User: The target is trafficking protein particle complex subunit 6B: MARPEMADEALFLLLHNEMVSGLYRAAEQGEGENGRCITKLENMGFRVGQGLIERFTKDTARFKDELDIMKFICKDFWTTVFKKQIDNLRTNHQGIYVLQDNKFRLLTQMSAGKQYLEYAPKYLAFTCGLIRGGLSNLGIKSIVTAEVSAMPACKFQVMIQKM

The starting minibinder is: QSDFSELLDEIALEFLRANPDGAHLFFRLLAALDEAARARGDDDDDDDDDVEDYWREFFLKNPKIFEALAENGSYDEFFAKFKKFKSQ

Predicted structure:
Amino acid sequence: MARPEMADEALFLLLHNEMVSGLYRAAEQGEGENGRCITKLENMGFRVGQGLIERFTKDTARFKDELDIMKFICKDFWTTVFKKQIDNLRTNHQGIYVLQDNKFRLLTQMSAGKQYLEYAPKYLAFTCGLIRGGLSNLGIKSIVTAEVSAMPACKFQVMIQKM
Amino acid sequence: QSDFSELLDEIALEFLRANPDGAHLFFRLLAALDEAARARGDDDDDDDDDVEDYWREFFLKNPKIFEALAENGSYDEFFAKFKKFKSQ
């Protein structure tokens, strides 16, 4: 019934929350700094994103261009992972894209309060990795950063790297 | 199986790989989901079968995760350990 579907999403959210909390607790114990925790989360997301995009594009025709790939991230990829599409995609047409999610699933599970400002970057790091890993599997090198707009809204900035 | 099930498989395996005590922590997450399900349901103990059925189906779809958590046991042995863990 409804419980099996809710449990799937709940497990995803709990796993993510525990990964963030666990790495944060390790940093407080002097095993590393907050910067290393964010990097570890991003690397985990990177590996997951590589695997997911390979599966998601198995039957997809070749992408026409960079914008077509970013639209795929905003629609198909986001829907698979977060059960919704990106709300707004903006670009300067020179390799910078901003993906806006007005009610980001991983932020909606955080407790309300002043602590959310301190923890919010850690809750976005895995997803930054997902995007970067997915793009890397498609042959695109990128830098992905994120910021909270107004809880639970956030933006992911993707800078395509061309050399 | 499904694309979302693949996400669960990938993130769970990364979680297990990244944490030395990952299996034990995953066990705690299962217990937390059971506790949350009981709080939402209005029944005290009679809904254990619904939660157990979910985890059996999940681990049938994700045999590598099951193998890592069950330590070469059967599903019945796994859930017996899970029930003992919850009671502690």

Where do they meet?

Expert: The site is mostly helical. Binder helix 1 lies over the target's hydrophobic F12, M19, V48, L52 and V81, flanked by R47 and R55. Helices 2 and 3 cover the target's L11 and its neighbors, including D8. All structures and effects on binding here are computed, with no experiment behind them.

User: What happens to a binder mutant with F15I, R17M and F26L?

Expert: It scores far below the starting design, with no reliable pose. Binder F15 and F26 normally flank target L15, and smaller side chains may leave gaps there. Removing R17's positive charge from beside target R47 evidently cannot compensate.

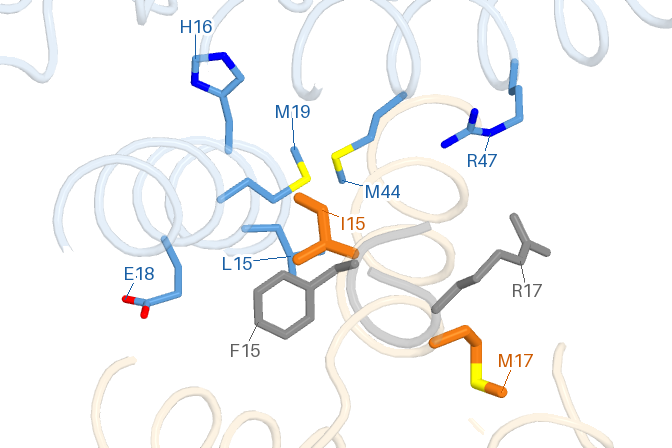
F15I and R17M overlaid on the earlier pose near target L15, M19 and R47, with old side chains gray, new ones orange and target residues blue. Dashes in these pictures mark polar contacts in a single prediction; the text goes by what most predictions agree on, which may be fewer bonds.

User: And L7M, I11N, Y54F and F58Y?

Expert: This mutant also falls far below the start, and its placement is uncertain. I11N puts a polar amide where isoleucine meets target F12, M19 and F126, while Y54F removes the hydroxyl that hydrogen-bonds to target D8. Either could be costly.

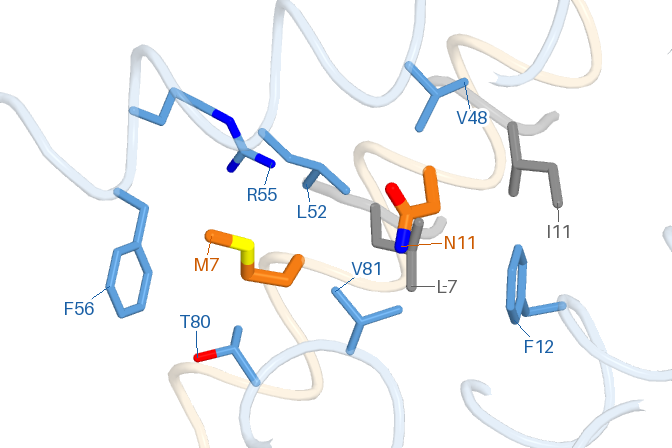
I11N and L7M with target F12, L52 and V81.

User: What about E6M, L7F and G41E?

Expert: These edits are expected to enhance affinity greatly, and the mutant becomes the running best. Binder F7 keeps leucine's contacts with target F12, L52 and V81 and also reaches V48, F126 and L130, suggesting that the ring fills this hydrophobic pocket better. M6 still lies against target L52 and R55 but gives up the salt bridge, and E41 makes no lasting contact. No edit is isolated, though F7 is the likeliest contributor.

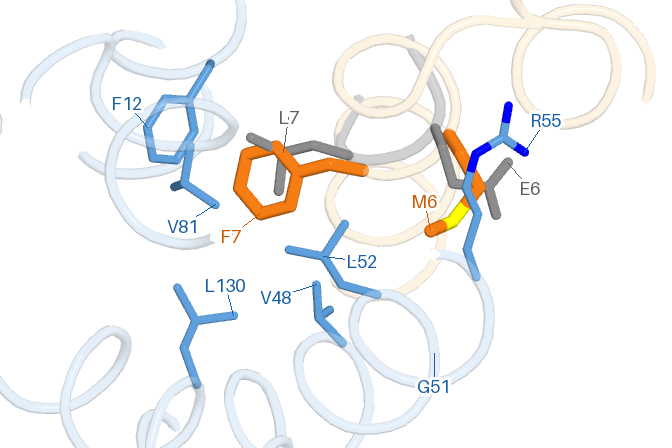
L7F and E6M with target F12, V48, L52, R55 and V81.

User: From there, what do D3E, F7G and L33F do?

Expert: The mutant scores far below the running best and has no dependable pose. Glycine would empty the pocket and can destabilize helix 1. The other edits enlarge side chains facing target R55 and L11, with unknown effect.

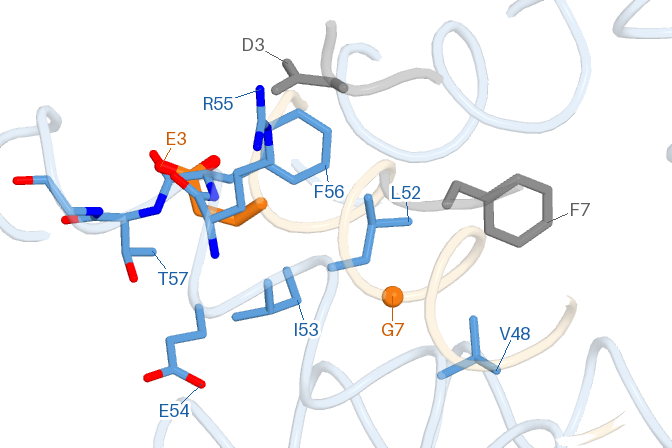
F7G and D3E overlaid on the earlier pose near target V48, L52 and R55.

User: How about Q1I, F7V and E14L?

Expert: Predicted affinity drops sharply, and the binding mode is unresolved. Valine is hydrophobic but probably too short to fill the space F7 occupies. E14L also removes the acid that pairs with target R47.

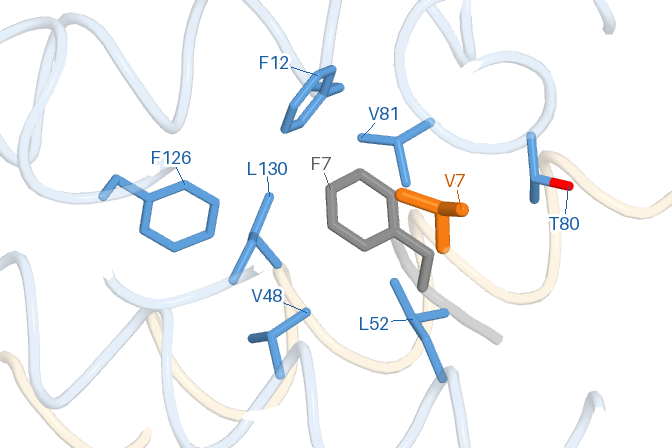
F7V with target F12, V48, L52 and V81.

User: And F7R, F15S and K61E?

Expert: They score far below the running best, with no trustworthy pose. Arginine would bury a charge in the pocket, and serine removes the ring covering target L15 and M19. Binder K61 forms a salt bridge with target D8, which glutamate would probably repel.

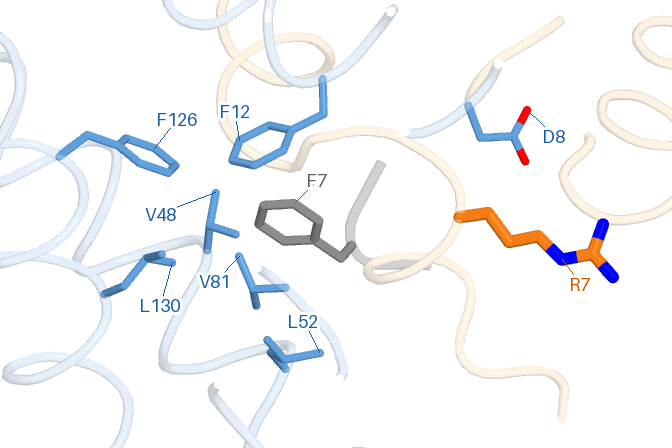
F7R overlaid on the earlier pose among target F12, L52 and F126.

User: What of D3R, A32Q, L33A and K61R?

Expert: This mutant scores above the running best and replaces it. Binder position 3 trades its salt bridge with target R55 for one with D76, keeping F56 and adding T80, while binder D9 takes up R55. A33 contacts target A7 instead of L14, retaining A10 and L11, and Q32 grazes L14. R61 preserves the bridge to target D8. Better charge pairing may explain the gain, but the edits' shares are unknown.

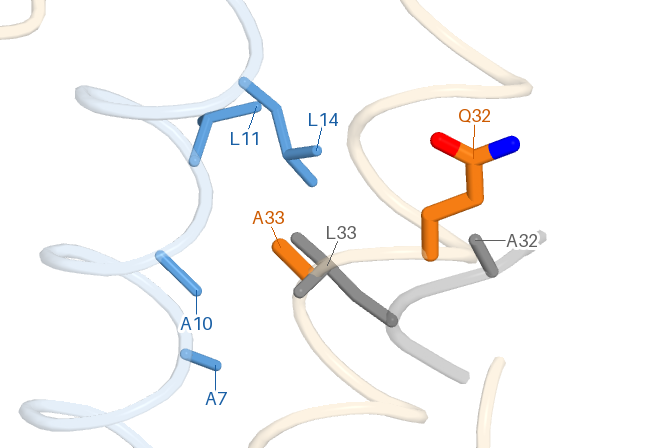
L33A and A32Q with target A7, A10, L11 and L14.

User: What follows from F4M, F15W, D34Y and Y54H?

Expert: The mutant scores about level with the running best, which stays. Binder M4 keeps target D8 but loses E9 and K83, W15 keeps L15 and M19 but loses E18, and Y34 only brushes A7. H54 loses the hydrogen bond to target D8, so that bond seems dispensable here. New contacts from binder M6 to target F56 and binder L8 to target L11 may offset the losses.

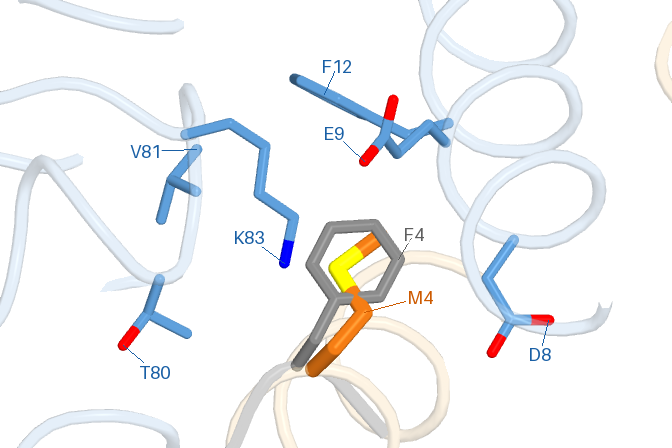
F4M with target D8, E9 and K83.

User: And F7W, E10V, A12E and E14F?

Expert: A large reduction in affinity is predicted, without a settled pose. Tryptophan may be too bulky for the pocket. However, the mutant also loses the salt bridges from binder E10 and E14 to target R55 and R47, and brings an acid near target L15.

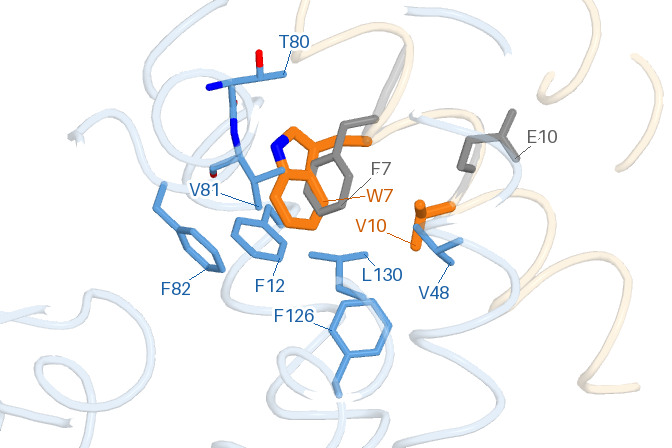
F7W and E10V overlaid on the earlier pose near target F12, V48 and V81.

User: How do N19R, L25V and K64L fare?

Expert: Expected affinity is essentially unchanged, so they are not kept. Binder R19 gains a salt bridge and a backbone hydrogen bond with target E18, but sits near the like-charged target R25, which may cancel the benefit. V25 still touches target E18, and L64 removes a positive charge beside target R55.

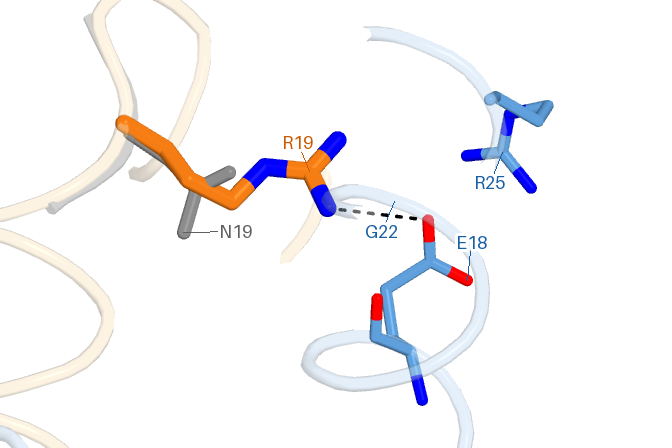
N19R with target E18, G22 and R25.

User: What about Q1A, L30R and R38I?

Expert: This mutant scores below the running best. Binder R30 keeps target L11 and adds a bridge to D8, and I38 removes a like charge near target R3, though it hardly touches that residue. Meanwhile A1 loses the hydrogen bond to target R55, and binder R3 loses its bridge to D76. Those losses may outweigh the gains.

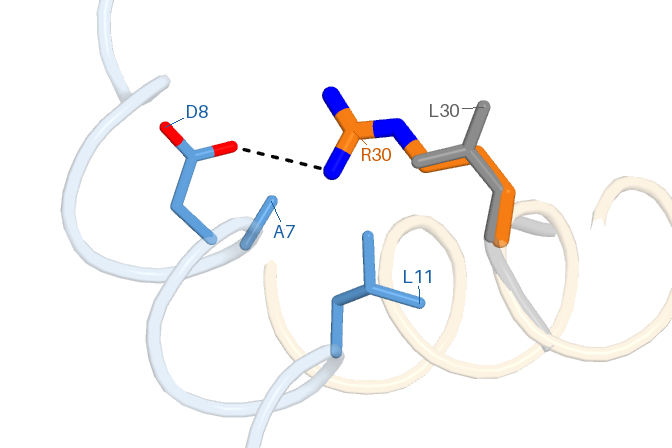
L30R with target A7, D8 and L11.

User: And L8V, F26D and R61L?

Expert: They are expected to reduce affinity greatly, and no pose is reliable. F26D puts an acid against the hydrophobic target L11 and L15, R61L removes a bridge to target D8, and L8V shortens a side chain resting on target F12.

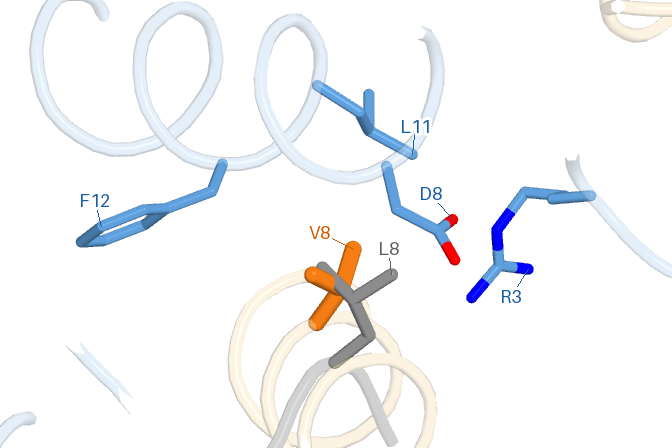
L8V with target D8, L11 and F12.

User: What do F7L, E14W, L25Y and F58R give?

Expert: The mutant lands below the running best. Binder L7 stays in the pocket but loses target L52. W14 keeps target M44 and R47 without the salt bridge, and Y25 only skims E18. R58 gains a bridge to target D8 but gives up L11, and binder R3 lets go of D76. Again, an extra positive charge at D8 does not make up for the rest.

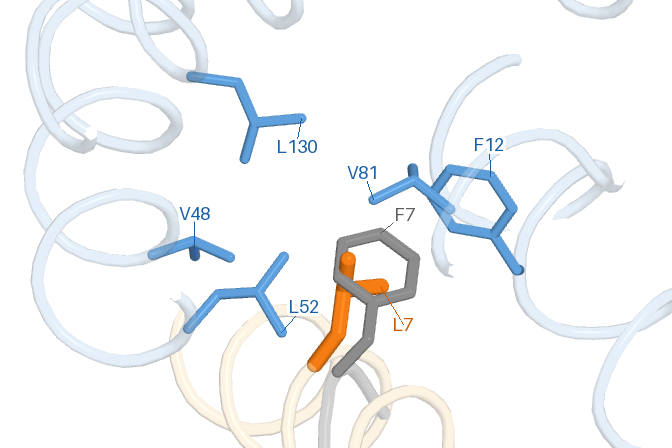
F7L with target F12, V48, L52 and V81.

User: How about F4R, R17K, Q32R and Y54F?

Expert: Together they score far below the running best, leaving the pose uncertain. F4R replaces a ring lying on target D8, E9 and K83, and R17K keeps a positive charge near target R47. Y54F removes the hydrogen bond to D8, but the Y54H mutant tolerates that loss. The contacts do not identify the cause.

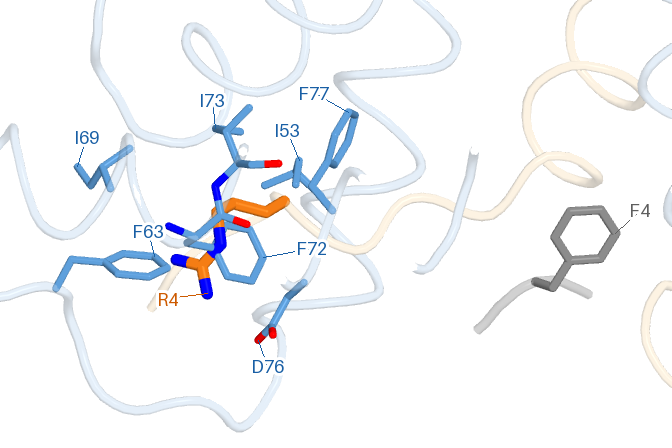
F4R overlaid on the earlier pose, with target F72, D76 and F77.

User: And F7Y, L29K, L30H and A33R?

Expert: A steep fall in affinity is predicted, and the pose shifts. Binder Y7 keeps the ring's pocket contacts and adds target L130. In contrast, K29, H30 and R33 all lose steady contact with the target's hydrophobic stretch from A7 to L15. That points to the polar side chains on helix 2, although tyrosine is not cleared.

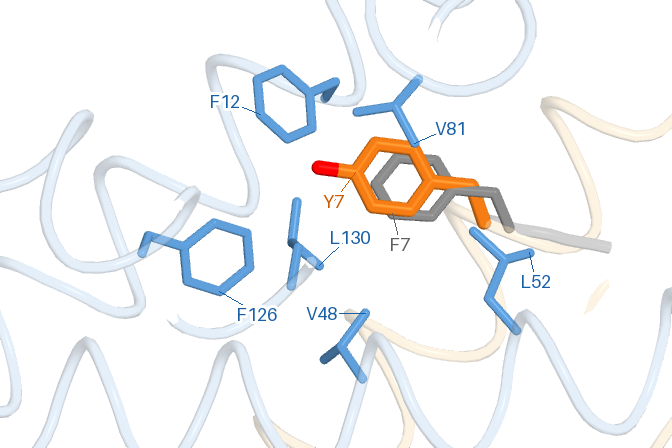
F7Y with target F12, V48, L52, V81 and L130.

User: Which design comes out best overall?

Expert: The one carrying E6M, L7F and G41E plus D3R, A32Q, L33A and K61R. It scores far above the start and has a confidently predicted interface: QSRFSMFLDEIALEFLRANPDGAHLFFRLLAQADEAARAREDDDDDDDDDVEDYWREFFLRNPKIFEALAENGSYDEFFAKFKKFKSQ

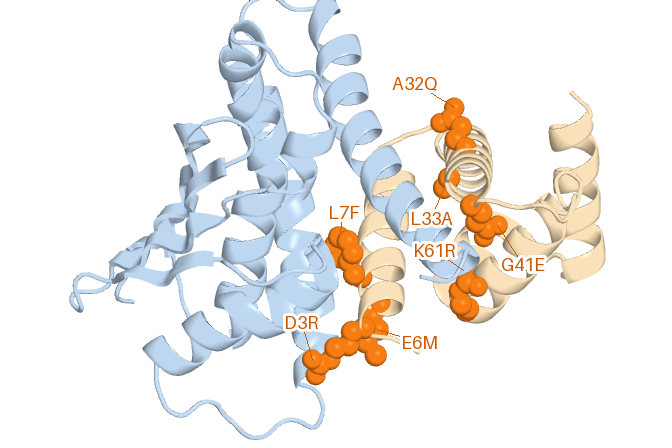
The final complex, with the target pale blue, the binder pale orange and side chains that differ from the start as orange spheres.

User: What does this target want from a binder?

Expert: The predictions favor a hydrophobic center edged with matched charges, though every mutant combines edits, so single-position preferences are inferences. On binder helix 1, they favor F7 in the pocket formed by target F12, V48, L52 and V81, nonpolar L8 and I11 beside it, and an aromatic at 15. Helix 2 does best with hydrophobic residues at 26, 29 and 30 and a small alanine at 33, covering target L11, L14 and L15.

Around the edge, they favor binder acids at 9, 10 and 14 for target R55 and R47, arginine at 3 for target D76, and a positive residue at 61 for target D8. They disfavor tiny, charged or oversized side chains at 7, polar ones in the hydrophobic center, and new salt bridges gained at the expense of existing contacts.